# Mutating a nanobody against the small subunit of exodeoxyribonuclease 7

A phenylalanine flanked by lysines and glutamates was the landmark of this helical site on the exodeoxyribonuclease 7 small subunit from Clostridium bornimense. All structures and binding outcomes here were computational estimates, and none was measured.

Target sequence: MKDFEKKSVALEQIVKNLEDENLTLDKAMKEYEKGVFLAKELMDMLDTAESKINVLTSQGEKKFIDEEEEL

Starting nanobody: QVQLVESGGGVVQPGRSLRLSCAASGSIDGIAIMGWYRQAPGKQRELVASIGSYSGLTNYADSVKGRFTISRDNSKNTMYLQMNSLKPEDTAVYYCYALVEVRDSGRYGDFDEYWGQGTQVTVSS

Predicted structure:
Amino acid sequence: MKDFEKKSVALEQIVKNLEDENLTLDKAMKEYEKGVFLAKELMDMLDTAESKINVLTSQGEKKFIDEEEEL
Amino acid sequence: QVQLVESGGGVVQPGRSLRLSCAASGSIDGIAIMGWYRQAPGKQRELVASIGSYSGLTNYADSVKGRFTISRDNSKNTMYLQMNSLKPEDTAVYYCYALVEVRDSGRYGDFDEYWGQGTQVTVSS
């Protein structure tokens, strides 16, 4: 979680830097690729978390359904 | 820590071709971009070409567009610069470049720049 928050803040700063009208082409290229790289990592972290939540949810839903039927 | 090693430089006649290679090693999973810069005597170092690791987006200096092609072989962690139709104005030291995410605690989302030692390209009759 610390990695995710730190990378999200870094990505926000990159977007602000890209809005600078005085940005050189060299700097713009570097900021853009930093942003793409961080966005990919953040999306991968979210996909992993979603998969873990889905497994835990299906296990919980199965137990709840089984207990309810015994009633 | 990333190490970059260039090869393929040399002396060639105008109109001929060279292919530069850059092998990357070390903590290569964090490489966001690789590219080539060049520096001619008395001039500032300039970007020649770059390629984004995830975007695949290539960028070229106007002076080399249509003549140079950057590519990357991820299986070998090697980047290439195919230089066709070489001109005397292309004479320079060519440096491999990488922009790499820092993987240290407390520096998440920061990037460091890494440079090779350079390879000389000389285009003369």

Numbering runs sequentially along each chain, with no antibody scheme. In the starting model, that phenylalanine, target F37, touched binder A32 in CDR1, Y54 in CDR2, and E101 and F111 in CDR3. Binder E101, R103 and E113 formed salt bridges with target K7, E41 and K30, respectively. Each step mutated the incumbent, meaning the best nanobody so far, and was compared with it.

## Step 1: L99T

L99T in CDR3 underperformed in silico, so the starting design stayed. Both leucine and threonine lay against target K34, but the shorter, more polar threonine probably covered less of the lysine's hydrocarbon stem. Contact with target M29 also shifted from binder S50 to N59.

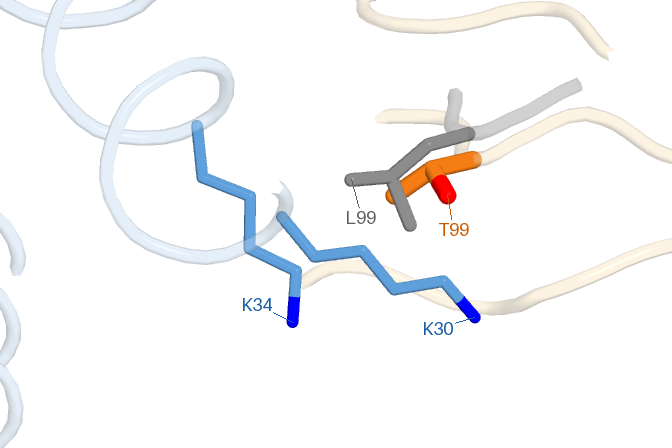
L99T beside target K30 and K34, with the old side chain gray, the new one orange and target residues blue. In every panel, a dashed line is a polar contact in that particular model; the text counts only contacts that most of the models share.

## Step 2: Y54F and S105V

Y54F in CDR2 with S105V in CDR3 came out ahead in the prediction and became the incumbent. F54 kept tyrosine's contacts with target F37 and K40, while neither residue at binder position 105 engaged the target consistently. Shedding a hydroxyl beside a nonpolar patch may have helped, but the mutations were not tested separately.

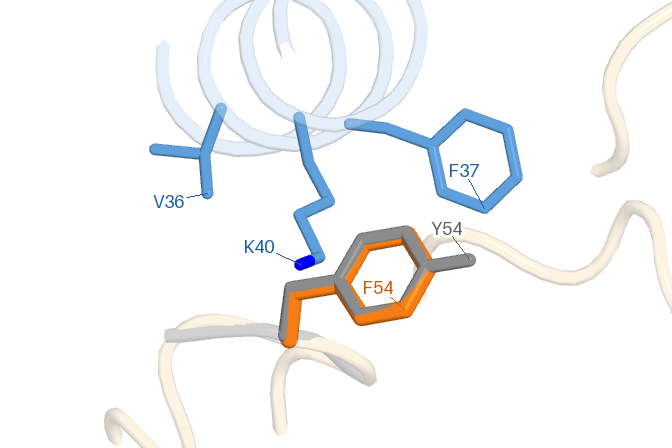
Y54F with target V36, F37 and K40.

## Step 3: F54Y and R103S

The reversion F54Y, paired with R103S in CDR3, was far inferior by the score and was dropped. F54 had rested on target F37 and K40, and R103 had paired with target E41. The variant could not be placed reliably. Restoring the hydroxyl while removing a salt bridge may have been too much together.

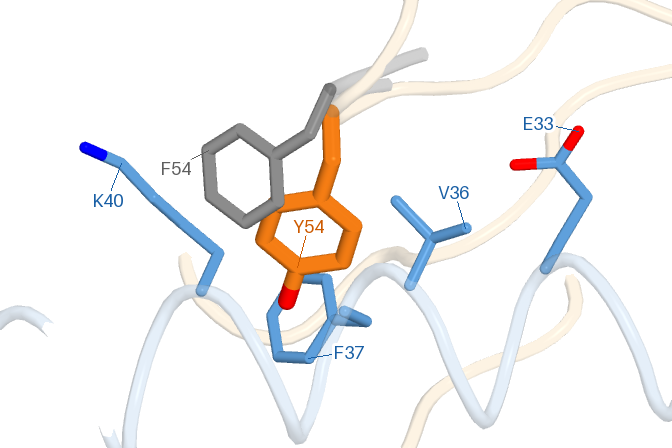
F54Y laid onto the earlier pose, with target E33, V36, F37 and K40.

## Step 4: F111M and E113D

Together, F111M and E113D in CDR3 were expected to hurt badly, and the incumbent stood. F111 had spanned target K34, F37 and L38, while E113 had reached target K30. No trustworthy complex emerged. Methionine lacks the flat ring and aspartate has less reach than glutamate, so either mutation could have been responsible.

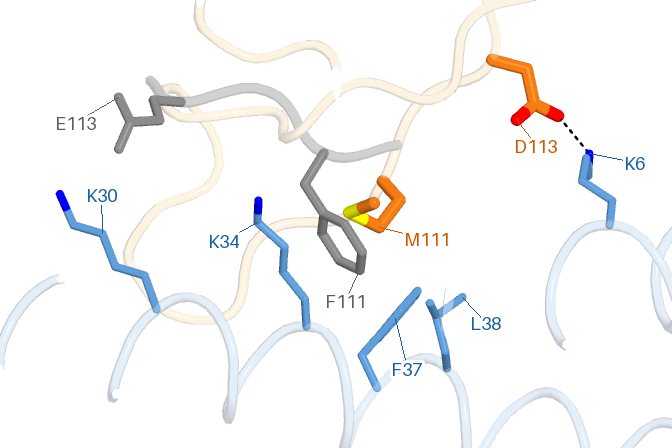
F111M and E113D with target K6, K30, K34, F37 and L38.

## Step 5: I31W, G52D and S55R

I31W in CDR1, with G52D and S55R in CDR2, fell far behind in the prediction and was discarded. I31 had grazed target F37, G52 had grazed target E33, and S55 had hydrogen-bonded to that glutamate. The new binding mode was uncertain, leaving an acid beside target E33 and the added bulk as suspects.

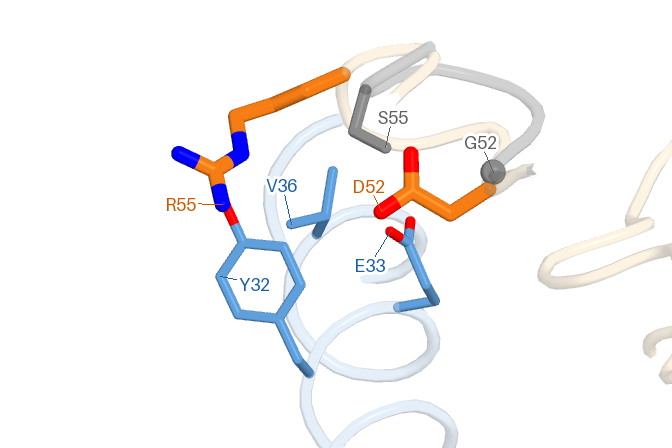
S55R and G52D laid onto the earlier pose, with target Y32, E33 and V36.

## Step 6: Y108R

Y108R in CDR3 came out about level by the score and was not adopted. Tyrosine had leaned on target D3, K6 and K7. Arginine formed a salt bridge with target D3 but brought its positive charge close to K7, so attraction and repulsion may have cancelled.

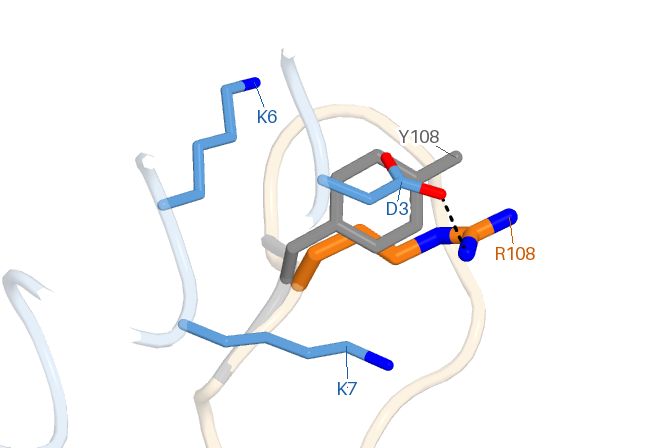
Y108R with target D3, K6 and K7.

## Step 7: L57I and L99P

The combination of L57I in CDR2 and L99P in CDR3 greatly underperformed in silico and was rejected. The leucines had touched target Y32 and K34, respectively, and the variant had no dependable placement. Proline restricts the backbone and removes an amide hydrogen, which could have distorted the base of CDR3, although L57I may also have contributed.

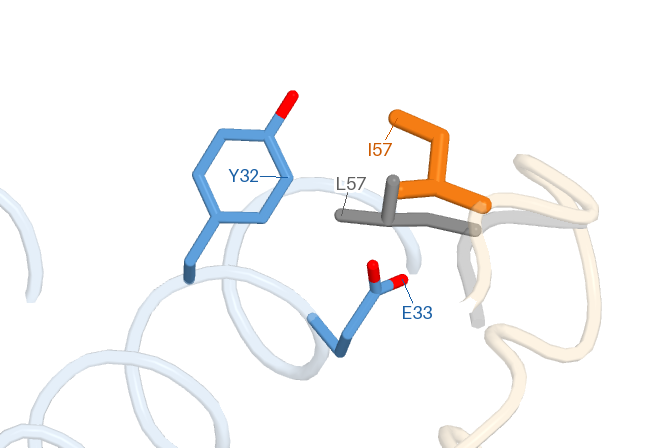
L57I with target Y32 and E33.

## Step 8: A32H

On its own, A32H in CDR1 was far inferior by the score, leaving the incumbent unchanged. Alanine's methyl group had sat against target F37, and with histidine the model found no convincing arrangement. The simplest inference was that this spot had little room for a larger, polar ring.

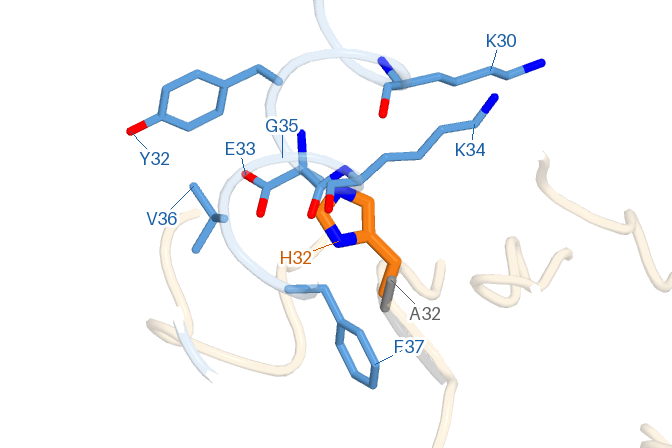
A32H laid onto the earlier pose, with target residues including E33, K34, V36 and F37.

## Step 9: G52H, S55L and G109D

The prediction put G52H and S55L in CDR2, plus G109D in CDR3, far behind, and none was kept. Leucine could not replace the hydrogen bond from S55 to target E33, which G52 had also brushed. G109 had skimmed target K7, A10 and L38, a partly nonpolar patch that may have disfavored aspartate. Without a credible complex, the cause stayed open.

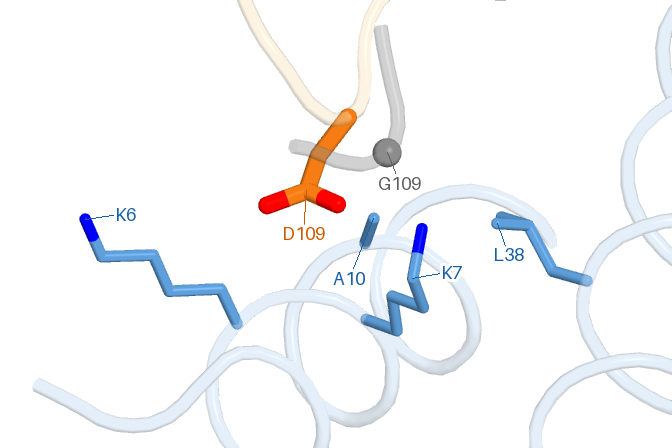
G109D with target K6, K7, A10 and L38.

## Step 10: F54V

F54V outperformed the incumbent in silico and replaced it. Valine retained the contacts with target F37 and K40 and added target V36. An aromatic ring was apparently unnecessary at this CDR2 position, where a compact, branched side chain may have nestled closer to the helix.

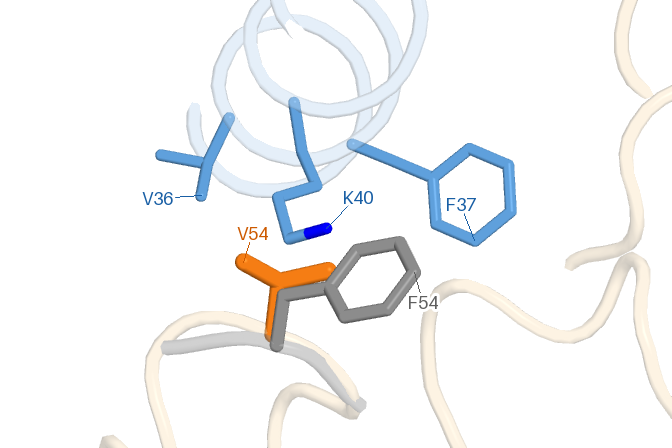
F54V with target V36, F37 and K40.

## Step 11: G52R, S55D and Y108S

The triple mutant G52R, S55D and Y108S was superior by the score and became the incumbent. Where glycine had hardly reached target E33, R52 formed a salt bridge with it and lay against target V36. D55 gave up serine's hydrogen bond and made no lasting contact. S108 lost target D3, kept K6 and hydrogen-bonded to K7.

Elsewhere, binder L99 and E113 gained packing against target K30, while binder I33 lost its contact and Y37 its hydrogen bond with that lysine. Binder L47 also left target M29. The new salt bridge was a plausible source of the gain, but the credit belonged to the whole set.

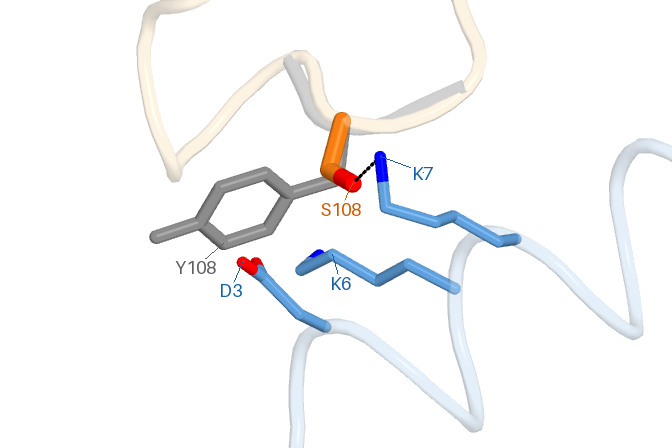
Y108S with target D3, K6 and K7.

## Step 12: G30Y, S108T and F111L

G30Y in CDR1, alongside S108T and F111L in CDR3, was expected to hurt severely and was set aside. Binder G30 had only brushed target F37, S108 had engaged target K6 and K7, and F111 had covered target K34, F37 and L38. The variant's position was unresolved. Losing the F111 ring echoed step 4, though again other mutations came with it.

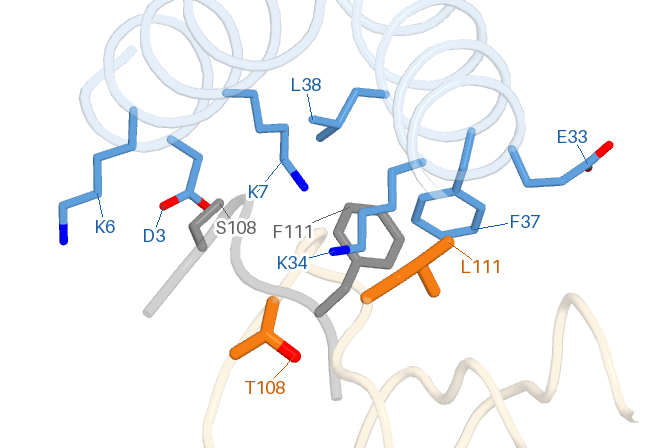
F111L and S108T with target residues including K6, K7, K34, F37 and L38.

## Step 13: R52K and G109F

With R52K and G109F, the design came out far behind in the prediction, and the incumbent held. The nanobody adopted a different pose. K52 paired with target E12 in place of arginine's contacts with E33 and V36, while F109 pressed against target A10, F37 and L38. A ring where glycine had been may have forced the move, or lysine may have anchored CDR2 less well.

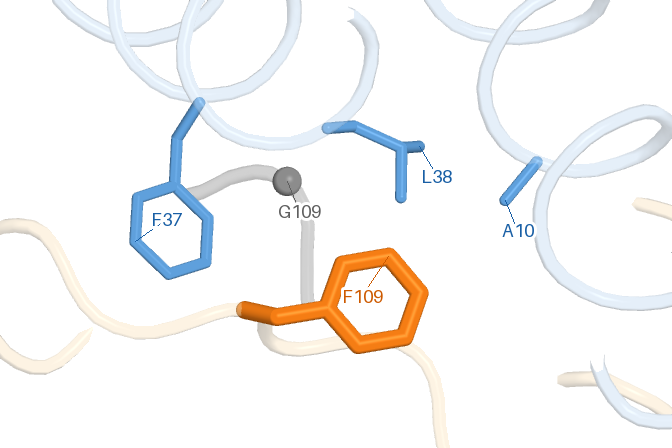
G109F with target A10, F37 and L38, with the old binder laid onto the new pose.

## Step 14: R103S

R103S alone made little difference in silico, so R103 stayed. Serine lost the salt bridge to target E41 but also removed a positive charge near target K7, perhaps an even trade. Binder S108 lost its hydrogen bond to that lysine too. This suggested that the large drop in step 3 depended on F54Y or on the earlier background.

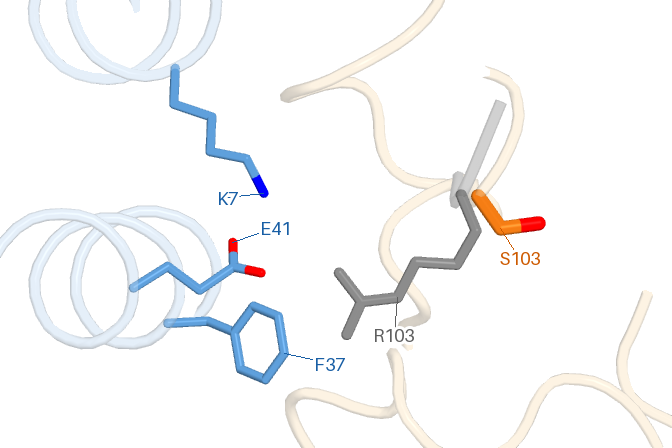
R103S with target K7, F37 and E41.

## Step 15: I31V and Y97Q

I31V in CDR1 and Y97Q in CDR3 jointly underperformed by a wide margin in silico and were dropped. I31 had made only glancing contact with target F37, whereas Y97 had lain against target K30. No reliable complex was obtained. Losing an aromatic face beside the lysine stem was a reasonable explanation, though it was not isolated.

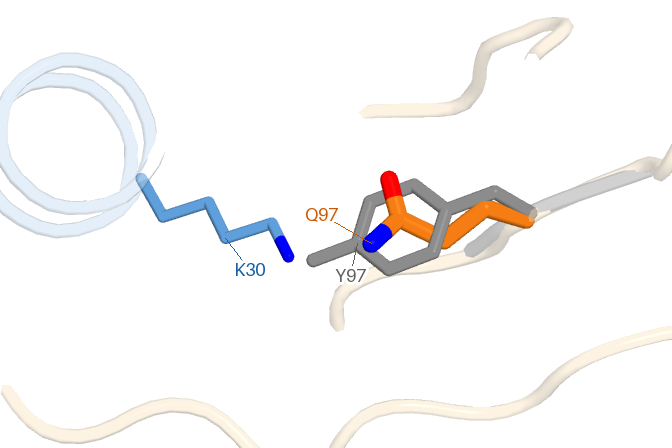
Y97Q laid onto the earlier pose, with target K30.

## Step 16: V105R

V105R roughly tied with the incumbent by the score, and valine was retained. Both side chains stayed at the fringe of target D3 and K6. This CDR3 position probably lay too far out for even a new charge to matter much.

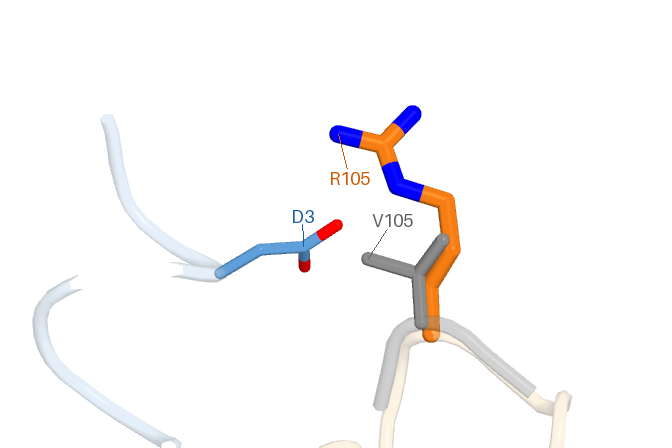
V105R with target D3.

## Step 17: L99R, S108W and F111S

The CDR3 set L99R, S108W and F111S proved far inferior by the score and was rejected. The model could not settle on a placement, and each mutation had a possible cost. Arginine added positive charge where leucine had touched target K30 and K34, tryptophan replaced a small hydrogen-bonding partner of target K7, and serine removed the ring on target F37 and L38.

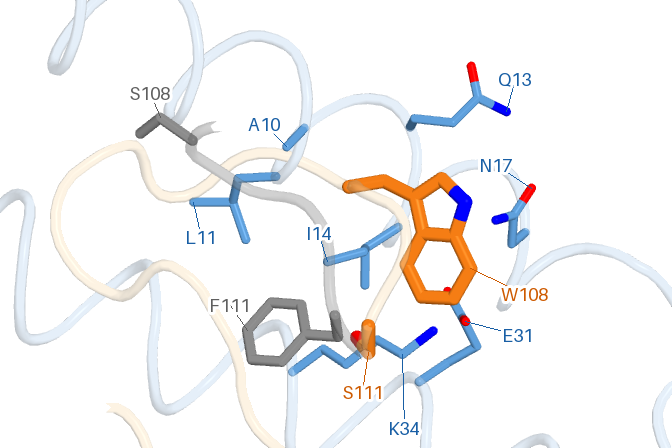
S108W and F111S laid onto the earlier pose, with target residues including A10, I14, E31 and K34.

## Step 18: G30R, L99Y and G106R

G30R in CDR1, with L99Y and G106R in CDR3, landed far behind in the prediction and was not kept. The glycines had scarcely touched target F37 and K6, respectively, and the new geometry was uncertain. Replacing them may have restricted the loops, while tyrosine may have crowded leucine's place against target K30 and K34.

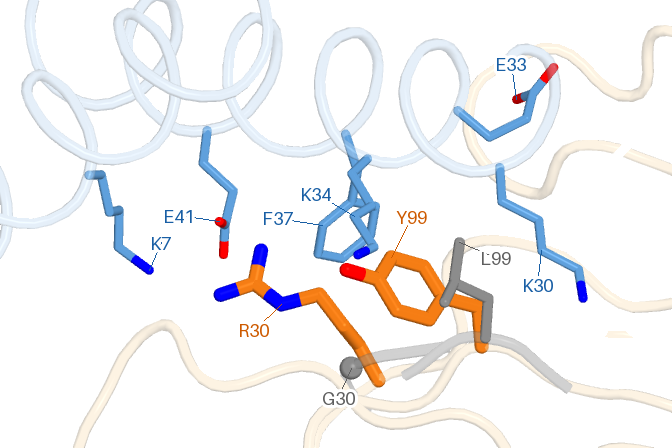
L99Y and G30R laid onto the earlier pose, with target residues including K30, K34 and F37.

## Step 19: I33L, L99Y and E101L

I33L in CDR1, combined with L99Y and E101L in CDR3, was expected to hurt greatly, so the incumbent remained. Binder I33 had contacted target E33, and E101 had touched target F37 and paired with K7. E101L removed that salt bridge along with a possible repulsion from target E41. With no believable complex, its effect could not be separated from the shape changes at binder positions 33 and 99.

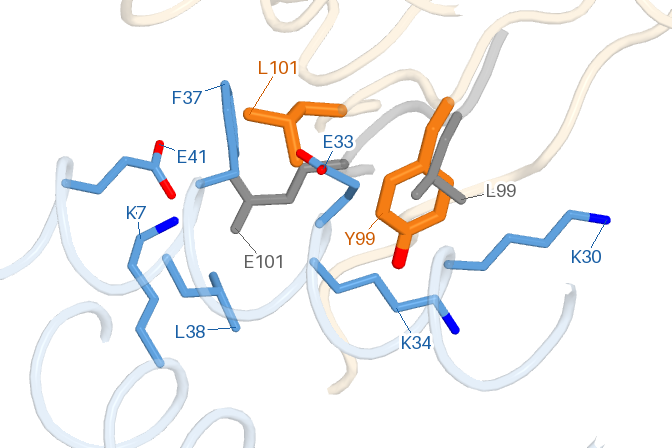
E101L and L99Y laid onto the earlier pose, with target residues including K7, K34, F37 and E41.

## The resulting design: G52R, Y54V, S55D, S105V and Y108S

The overall best was the incumbent from step 11, carrying the changes accepted in steps 2, 10 and 11. It far outperformed the starting nanobody in silico, and its interface was predicted with confidence.

Final sequence: QVQLVESGGGVVQPGRSLRLSCAASGSIDGIAIMGWYRQAPGKQRELVASIRSVDGLTNYADSVKGRFTISRDNSKNTMYLQMNSLKPEDTAVYYCYALVEVRDVGRSGDFDEYWGQGTQVTVSS

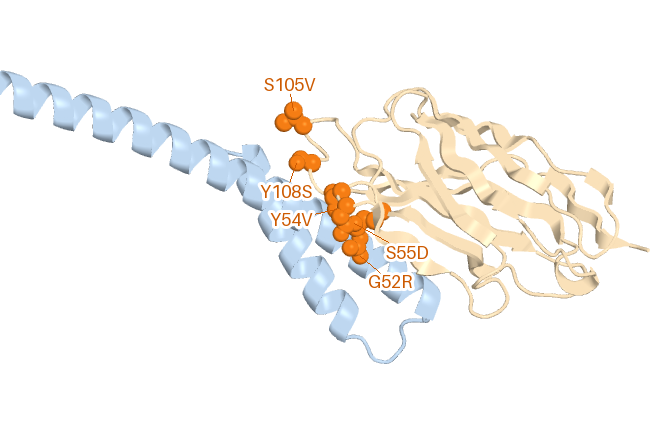
The whole final complex, with the target pale blue, the binder pale orange and side chains that differ from the start as orange spheres.

## What this target wanted from a binder

The predictions favored close nonpolar packing around target F37, supplied by a small A32, a compact V54 and an aromatic F111. Single mutations supported the first two choices, while F111 was only ever replaced alongside other residues. Binder Y97 and L99 covered the lysine patch of target K30 and K34, and every variant lacking L99 came out behind.

Around that core, the favored design matched charges, pairing binder R52 with target E33, E101 with target K7, and E113 with target K30. Hydroxyl-bearing Y37 in the framework and S108 in CDR3 hydrogen-bonded to target D26 and K7. Binder positions 103, 105 and 108 were more forgiving, each tolerating a single mutation that changed its charge.

The predictions argued against histidine at binder position 32 and against replacing L99. Less directly, they discouraged removing the rings at 97 and 111 or substituting the glycines at 30 and 109. They also gave little reason to chase salt bridges at the rim when the same side chain would sit beside a like charge.